The starting design is a 71-residue minibinder that lies across coenzyme PQQ synthesis protein D (PqqD) from Intrasporangiaceae, pairing one of its strands with a strand of the target.

Target sequence, possibly one domain of the protein: MKVQRWEATDELLRDGEAAILIRGNVVRLTELSTVIYLLTDRAIDVRDLADQLESRFGVPTDDSTLRKTNDAVAELIRYGILRRA

Starting design: MKKYVIAEFSPEDENDPFSYRGSLIEFETAEELIDALVEQFGDDVKEFLLELAENNPDEDLAEAVEEYLNQ

A model of the two together, with the target as the first chain:
């Protein structure tokens, strides 16, 4: 599955944190979600996204990186930040 | 009565960045929303607030942004 962020009206990035104006909503991102946002400028396969997240944050405790990445992506899709591409 | 919302995505466990979760932060006034963003980003937020006001038909929000920018 590939995912891509919606185009933001404005974004403010600072030290791994972000404020995003997207589809009329204000969104605050931190750490993992900021990196996902940055990496989804173009469509990316979720497996490749998981590999990049693992490289930056290590492996999650008691779960797979891919499972946790899928959960984060699903949440961001639900909130209108990402879309399936 | 709640009027303004920010979607926030942060870890539930500060020691596990993959404990990520989305939540909604609610504010009763535009001034409270602006204060939260200013606390996090300082003066860097001014242009973001202008875009927020221009992309939202809320007159109270626009007035609050204008008041902040004129300080």
């Amino acid at each position: 599955m590939k995912v891509q962020r919606w185009e933001a009206t404005d974004e403010l990035l600072r030290d791994g944190e972000a404020a995003i104006l997207i589809r009329g909503n204000v969104v605050r991102l931190t750490e993992l979600s900021t990196v996902i946002y940055l990496l989804t400028d173009r469509a990316i396969d979720v497996r490749d996204l998981a590999d990049q997240l693992e490289s930056r944050f290590g492996v999650p405790t008691d779960d797979s990186t891919l499972r946790k990445t899928n959960d984060a992506v699903a949440e961001l899709i639900r909130y209108g930040i990402l879309r399936r591409a | 009565m709640k009027k303004y919302v920010i979607a926030e995505f942060s870890p539930e466990d500060e020691n596990d960045p993959f404990s990520y979760r989305g939540s909604l932060i609610e504010f009763e006034t535009a001034e409270e929303l602006i204060d939260a963003l200013v606390e996090q980003f300082g003066d860097d937020v001014k242009e973001f607030l202008l875009e927020l006001a221009e992309n939202n038909p809320d007159e109270d929000l626009a007035e609050a942004v204008e008041e902040y920018l004129n300080q």

The binder's first strand forms backbone hydrogen bonds with target Val26, Arg28 and Thr30. Its second strand and the preceding loop meet the target's helices, while its two helices rest on the target's strands. All structures and binding effects described here are computer predictions, not measurements. Each variant is made from and compared with the parent sequence, the best design up to that point. Edited residues always belong to the binder.

## Variant 1: Glu8Lys

Glu8, in the first strand, forms a salt bridge with target Arg28, and Glu8Lys reverses its charge. Predicted binding is about the same, so the parent sequence stays. The lysine still lies against Arg28 despite their like charges, which suggests that the salt bridge contributes little.

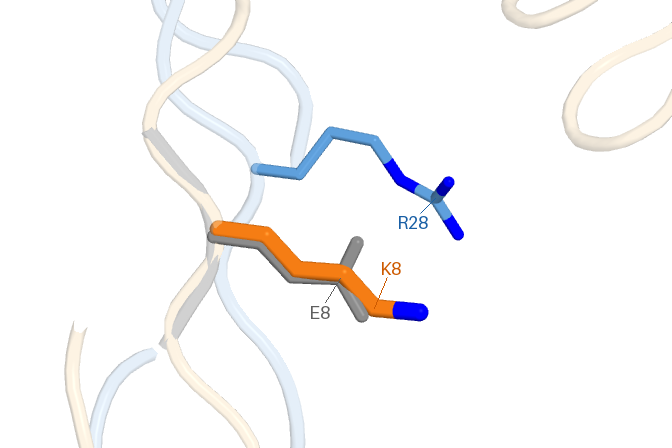
Glu8Lys beside target Arg28, with the old side chain gray, the new one orange and target residues blue. These views use one predicted model apiece and draw its polar contacts as dashes; the text follows the consensus of the predictions, so the two can differ.

## Variant 2: Arg21Ala and Phe48Asp

Arg21Ala shortens a second-strand residue that grazes target Glu75. Phe48Asp replaces a second-helix ring lying on target Asp10, Ala19, Ile20, Leu21 and Val26. This variant is a far poorer predicted binder. It cannot be placed reliably on the target, so its contacts are unknown, but a carboxylate probably suits this largely nonpolar patch badly, especially near Asp10.

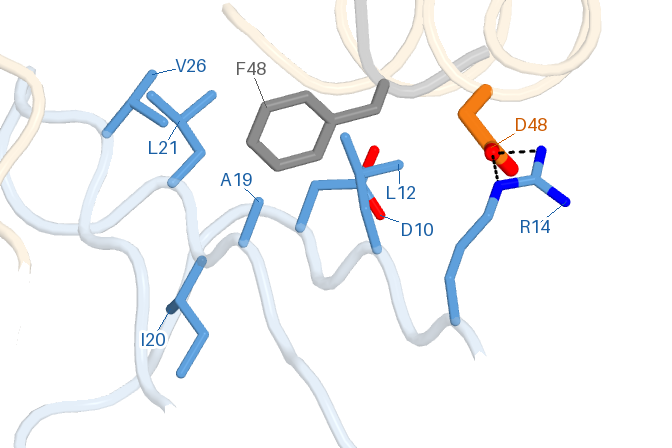
Phe48Asp with target Asp10, Ala19, Ile20, Leu21 and Val26.

## Variant 3: Tyr20Ile

Tyr20Ile changes a second-strand residue that touches target Leu32, Ser33, Ala72, Glu75 and Leu76. The edit is expected to enhance affinity greatly and is carried forward. Isoleucine keeps only the first three contacts, while binder Asp16 gains a salt bridge with target Lys68 and binder Phe48 reaches target Leu12. A compact, branched side chain may let the whole binder settle better, even though it touches less itself.

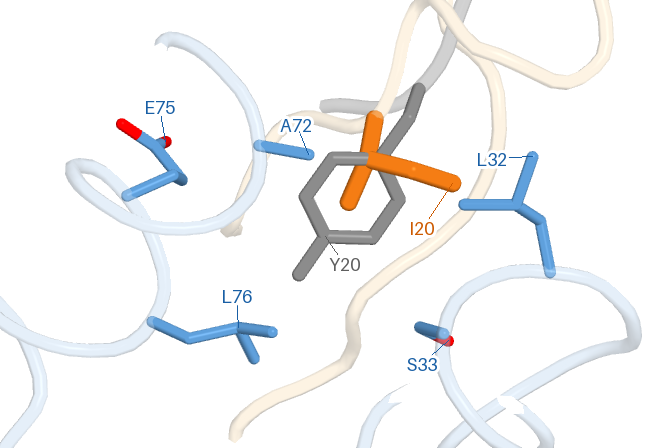
Tyr20Ile with target Leu32, Ser33, Ala72, Glu75 and Leu76.

## Variant 4: Phe9Tyr

Phe9Tyr adds a hydroxyl to a first-strand ring nestled among target Val27, Leu29, Glu75, Leu76, Tyr79 and Ile81. The result is a poorer predicted binder. The ring keeps its neighbours except Glu75, but one hydrogen bond to target Thr30 disappears. This mostly hydrophobic pocket probably offers little compensation for burying a polar group.

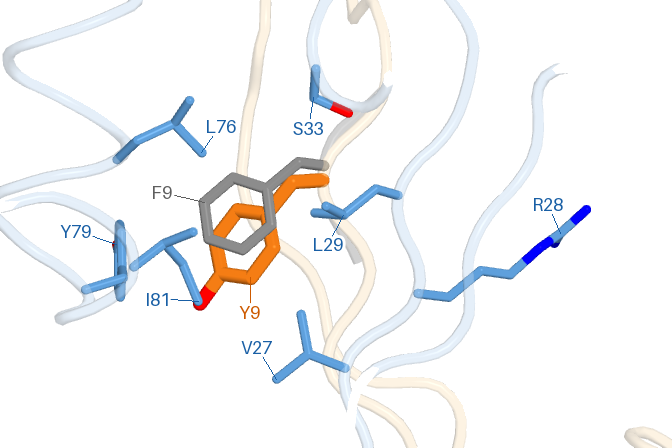
Phe9Tyr among target Val27, Leu29, Leu76, Tyr79 and Ile81.

## Variant 5: Val5Ile, Ser19Asp and Phe41Tyr

Val5Ile in the first strand and Ser19Asp in the loop alter residues that only brush target Val26 and Lys68, respectively. Phe41Tyr changes a first-helix ring resting on target Leu12, Arg14, Ala18 and Ala19. Expected affinity is essentially unchanged, and the edits are dropped. Asp19 forms a salt bridge with Lys68, and Tyr41 hydrogen-bonds to the backbone of both alanines. These polar contacts may only repay the cost of shedding water.

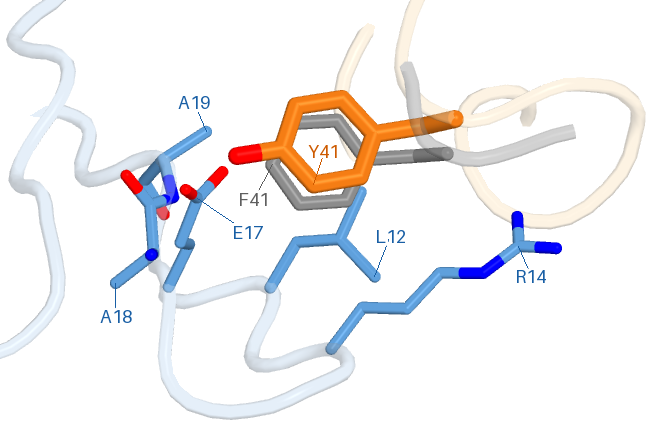
Phe41Tyr with target Leu12, Arg14, Glu17, Ala18 and Ala19.

## Variant 6: Ala7Trp

Ala7Trp enlarges a first-strand residue that meets target Val26 and Arg28 through backbone hydrogen bonds alone. The variant is neither a better nor a poorer predicted binder, and alanine stays. Tryptophan reaches target Asn25, Val27 and Tyr79, while binder Asn56 loses its hydrogen bond to target Gly24. Gains and losses may cancel.

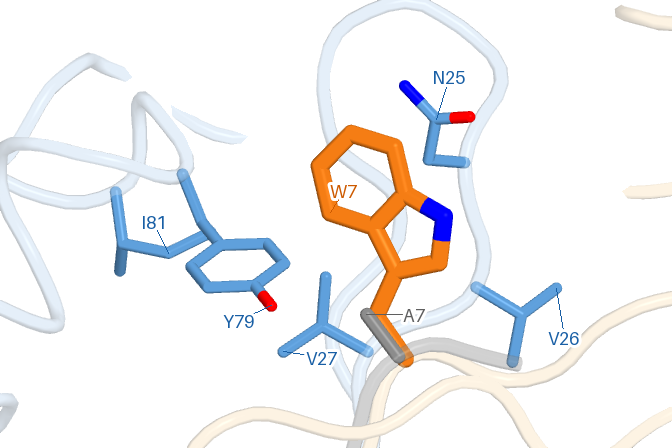
Ala7Trp near target Asn25, Val27 and Tyr79.

## Variant 7: Glu8Ala and Phe18Leu

Glu8Ala removes the acid paired with target Arg28. Phe18Leu shrinks a loop residue surrounded by target Leu32, Leu53, Phe57, Pro60, Thr65 and Lys68. Together they are expected to reduce affinity. Ala8 hardly reaches Arg28, and Leu18 falls short of Leu32 and Leu53. Since charge reversal at position 8 is tolerated, the missing ring is the likelier cause.

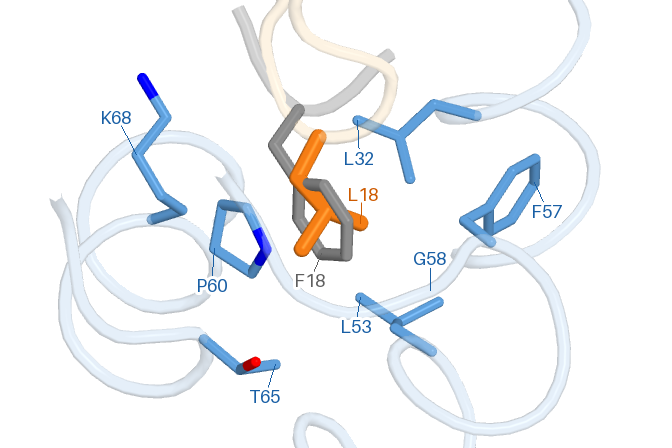
Phe18Leu among target Leu32, Leu53, Phe57, Pro60, Thr65 and Lys68.

## Variant 8: Asp16Tyr

Asp16Tyr replaces the loop residue that forms a salt bridge with target Lys68. This single edit makes a much poorer predicted binder. Tyrosine lies against target Pro60, Thr61 and Lys68, but the charge pair is gone, and binder Phe9 and Ile20 lose contact with target Ser33. The aspartate may hold the loop in a position that helps nearby residues fit.

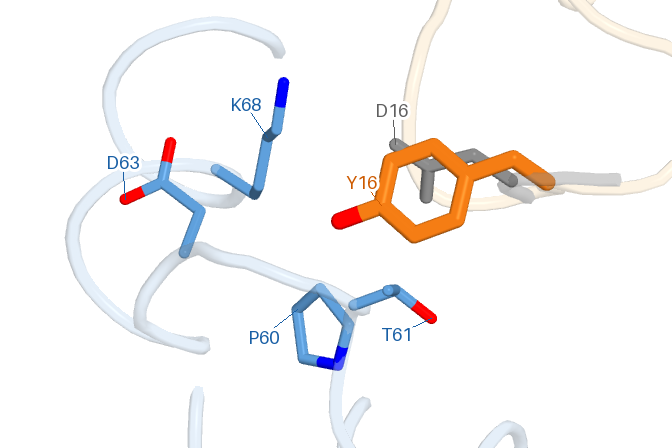
Asp16Tyr beside target Pro60, Thr61, Asp63 and Lys68.

## Variant 9: Phe18Lys and Asn56Gln

Phe18Lys puts a charge on the loop residue that reaches target Leu32 and Leu53. Asn56Gln lengthens a residue in another loop, hydrogen-bonded to the backbone of target Gly24. The pair is expected to reduce affinity sharply. Gln56 keeps its bond, whereas Lys18 touches only target Phe57, Gly58 and Pro60. Leaving the hydrophobic pocket unfilled is the probable cost.

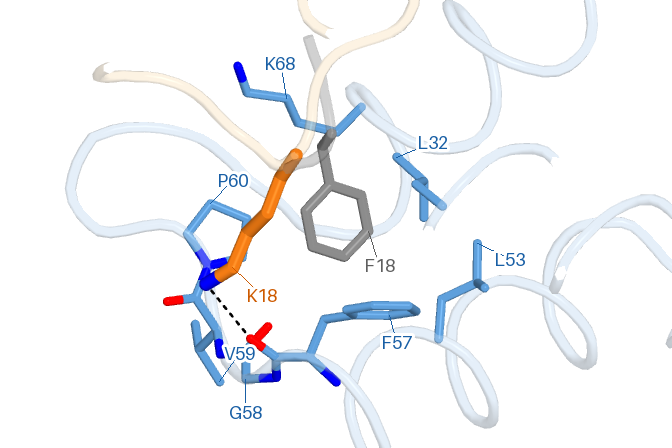
Phe18Lys with target Leu32, Leu53, Phe57, Gly58 and Pro60.

## Variant 10: Arg21Met, Phe41Leu and Phe48Ala

Arg21Met alters a marginal contact with target Glu75, while Phe41Leu and Phe48Ala remove the two rings covering the target's strands around Leu12 and Ala19. A far poorer predicted binder results. Met21 remains marginal, Leu41 covers less surface, and Ala48 merely skims target Asp10. Lost hydrophobic packing is a plausible explanation, though the edits' separate effects are unknown.

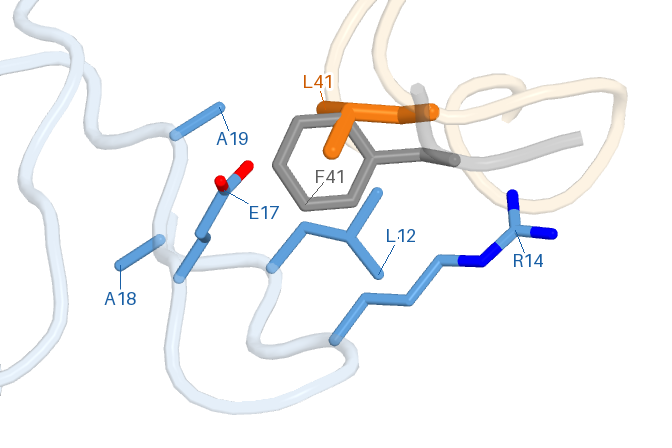
Phe41Leu with target Leu12, Arg14, Glu17, Ala18 and Ala19.

## Variant 11: Phe9Ser and Asn56Tyr

Phe9Ser takes the ring out of the pocket around target Leu29 and Leu76, and Asn56Tyr replaces the hydrogen-bond partner of target Gly24. These edits are expected to reduce affinity greatly. Ser9 preserves the strand pairing and bonds to target Ser33, but leaves the pocket empty, while Tyr56 loses the Gly24 bond. Backbone pairing apparently cannot make up for those losses.

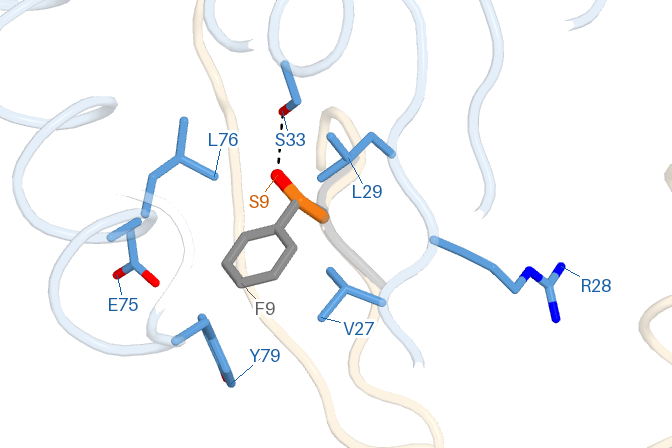
Phe9Ser with target Val27, Leu29, Ser33, Leu76 and Tyr79.

## Variant 12: Ala7Leu, Glu8Gln and Gly22Ala

Ala7Leu enlarges a strand-pairing residue, and Glu8Gln neutralizes the partner of target Arg28. Gly22Ala adds a methyl group where the second strand's backbone bonds to target Glu75 and Tyr79. The variant is a better predicted binder and becomes the parent sequence. Leu7 touches target Val27 and Tyr79, Gln8 hydrogen-bonds to Arg28, and Ala22 rests against Glu75 and Tyr79, keeping the Glu75 bond. Closer packing around Tyr79 may explain the gain, but no edit can be credited alone.

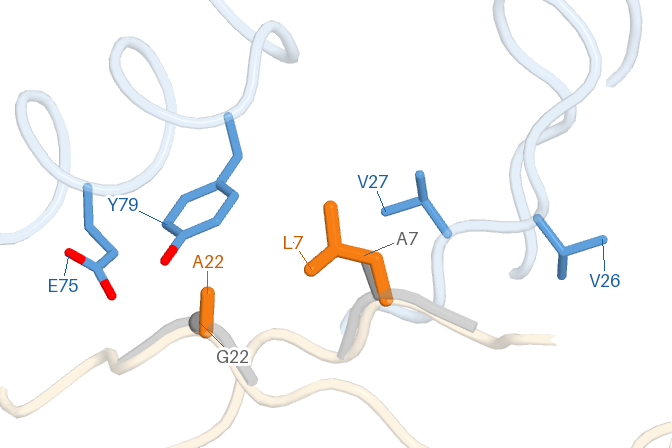
Ala7Leu and Gly22Ala with target Val26, Val27, Glu75 and Tyr79.

## Variant 13: Phe41Arg

Phe41Arg exchanges the ring now lying on target Leu12, Arg14, Glu17, Ala18 and Ala19 for a flexible, positive side chain. The edit is expected to reduce affinity. Arginine makes only glancing contact with Leu12 and Arg14, suggesting that it cannot cover this surface as an aromatic ring does.

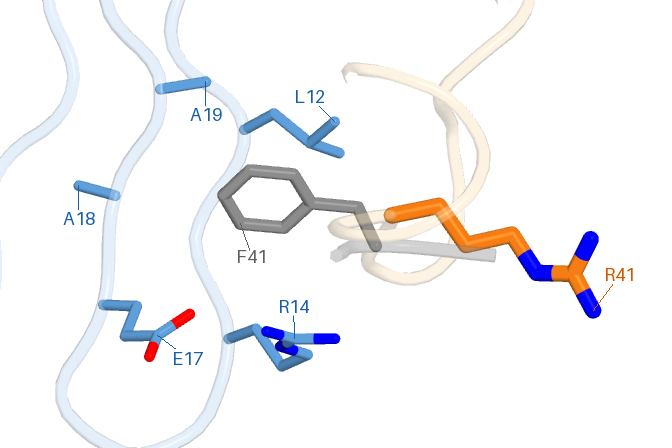
Phe41Arg beside target Leu12, Arg14, Glu17, Ala18 and Ala19.

## Variant 14: Leu7Phe and Arg21Met

Leu7Phe changes the residue touching target Val27 and Tyr79, and Arg21Met changes the one grazing target Glu75. Together they give a much poorer predicted binder. Phe7 trades Val27 for target Asn25, Met21 has no lasting contact, and binder Ala22 loses its bond to Glu75. Bulk alone is a doubtful explanation, since tryptophan is tolerated at position 7 in an earlier parent sequence. Losing the arginine may also matter, and the contacts do not fully explain so large a drop.

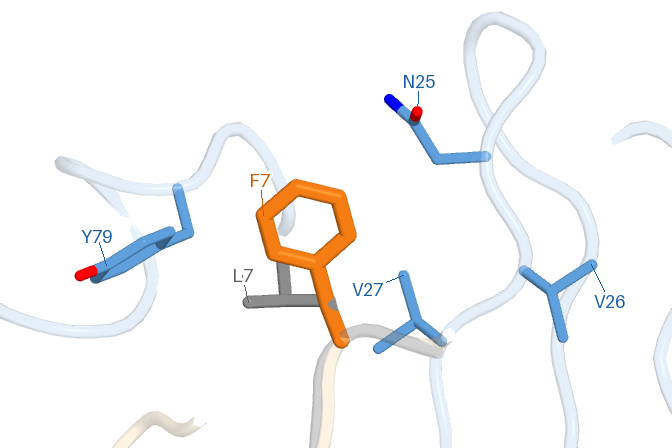
Leu7Phe with target Asn25, Val26, Val27 and Tyr79.

## Variant 15: Ala22Leu

Ala22Leu enlarges the small side chain beside target Glu75 and Tyr79. This is a poorer predicted binder than the parent sequence. Leucine still touches Tyr79, but the backbone bond to Glu75 is lost, as is the contact between binder Leu7 and Tyr79. There seems to be room for a methyl group and little more.

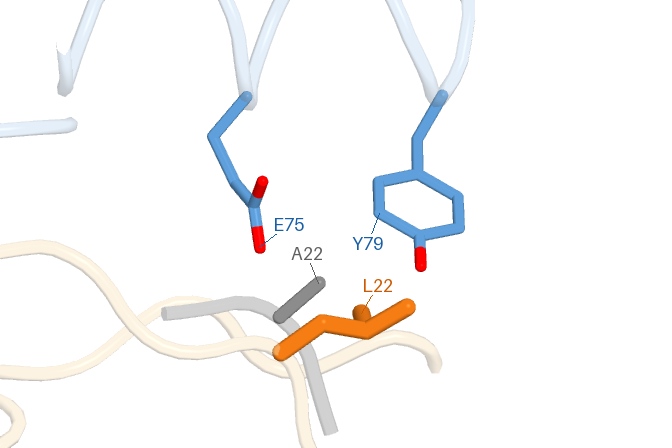
Ala22Leu beside target Glu75 and Tyr79.

## Variant 16: Gln40Ser and Asp43Glu

Gln40Ser shortens a first-helix residue that hydrogen-bonds to target Glu17 and Arg28. Asp43Glu lengthens a second-helix residue with no persistent target contact. The pair is expected to enhance affinity, and both edits are carried forward. Ser40 keeps a bond to Arg28, Glu43 stays off the interface, and binder Pro11 now touches target Glu31. The contacts offer no clear explanation, although a shorter side chain may cost less to hold in place.

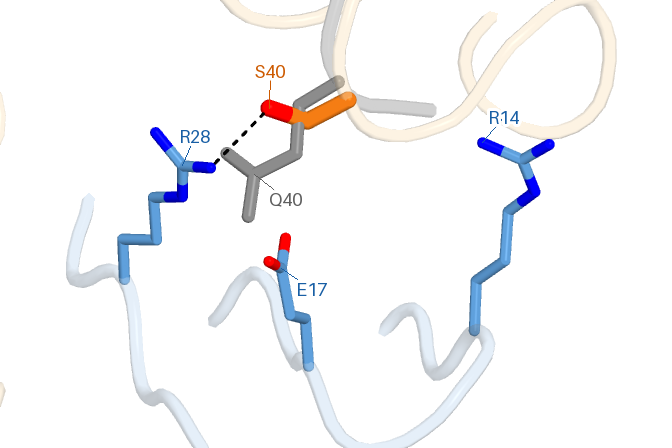
Gln40Ser with target Arg14, Glu17 and Arg28.

## Variant 17: Phe41Arg beside Ser40

Phe41Arg is now made in the updated parent sequence, where the ring still covers target Leu12, Arg14, Glu17, Ala18 and Ala19. Here it is expected to reduce affinity severely. Arginine touches Leu12 and Ala18 and bonds to the latter's backbone, but binder Ser40 loses its bond to target Arg28. The new polar contact appears to be no substitute for the ring.

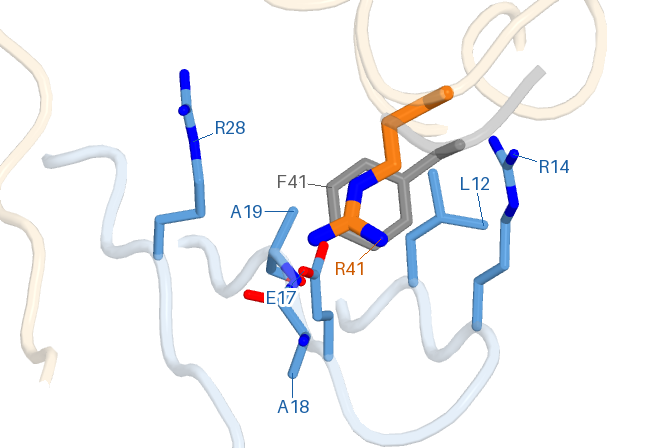
Phe41Arg with target Leu12, Arg14, Ala18, Ala19 and Arg28.

## Variant 18: Gln8Thr, Leu37Lys and Asp44Asn

Gln8Thr alters a hydrogen-bond partner of target Arg28. Leu37Lys and Asp44Asn change helix residues lightly touching target Val26 and Leu12, respectively. The combination is a far poorer predicted binder. Lys37 makes a backbone hydrogen bond with Arg28 but brings a positive charge close to it, and neither Thr8 nor binder Ser40 bonds to that arginine. Asn44 remains peripheral, so disruption around Arg28 is the likeliest cause.

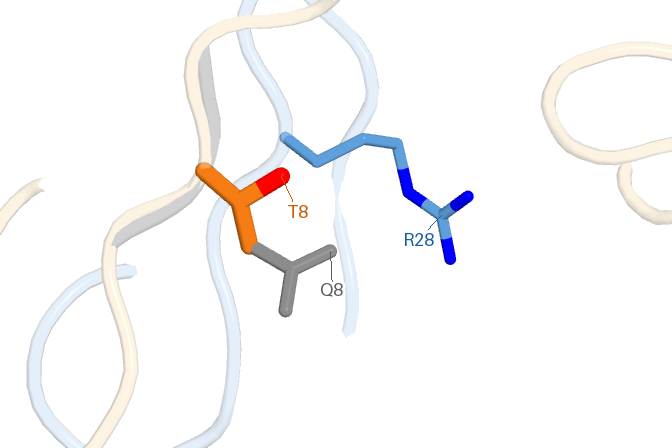
Gln8Thr beside target Arg28.

## Variant 19: Phe9Trp, Phe18Val and Phe48Val

Phe9Trp enlarges the ring next to target Leu29 and Leu76. Phe18Val and Phe48Val shrink the residues lying against target Phe57 and Leu21, respectively. The edits are expected to reduce affinity greatly. No dependable bound structure emerges, but crowding one pocket while underfilling two other sites is a reasonable guess.

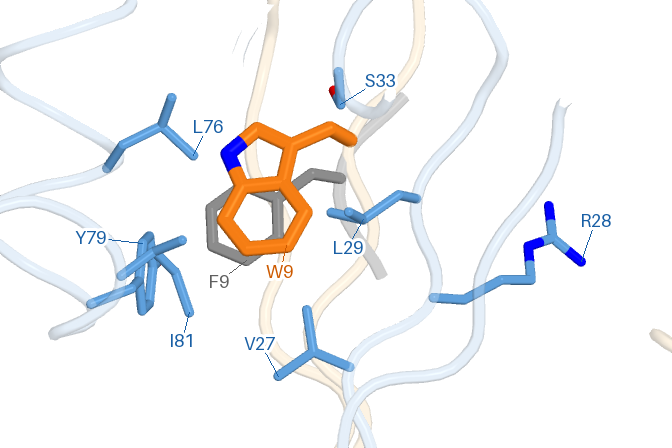
Phe9Trp among target Val27, Leu29, Leu76, Tyr79 and Ile81.

## The final design

Variant 16 is the best design overall and a far better predicted binder than the start, with a confidently modelled interface. It carries Ala7Leu, Glu8Gln, Tyr20Ile, Gly22Ala, Gln40Ser and Asp43Glu.

Final sequence: MKKYVILQFSPEDENDPFSIRASLIEFETAEELIDALVESFGEDVKEFLLELAENNPDEDLAEAVEEYLNQ

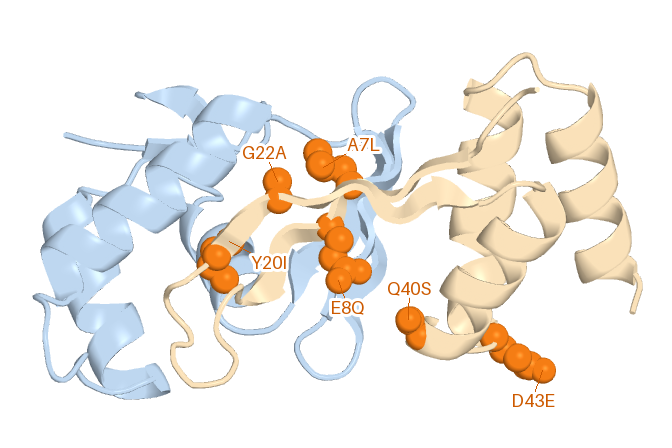
The final complex, with the target pale blue, the binder pale orange and side chains that differ from the start as orange spheres.

## What this target wants

The predictions favor a binder strand paired with target Val26 through Thr30 and supported by aromatic anchors. Binder Phe9 fills the pocket around target Leu29 and Leu76, binder Phe18 reaches target Leu32 and Leu53, and binder Phe41 and Phe48 cover the target's strands. Every variant that shrinks or charges one of these rings fares worse, though most carry other edits too. Tyrosine appears tolerable at position 41 but is disfavored at position 9.

Against the target's helices, the predictions favor compact side chains: isoleucine at binder position 20, and alanine at 22 alongside leucine at 7. Among the polar positions, they favor aspartate at 16 to pair with target Lys68, while neutral hydrogen-bonding residues at 8 and 40 suit target Arg28. The changes to avoid are stripping away the anchoring rings, adding bulk at position 22, giving up the Lys68 salt bridge, and placing positive charge near Arg28 while also removing its hydrogen-bond partners.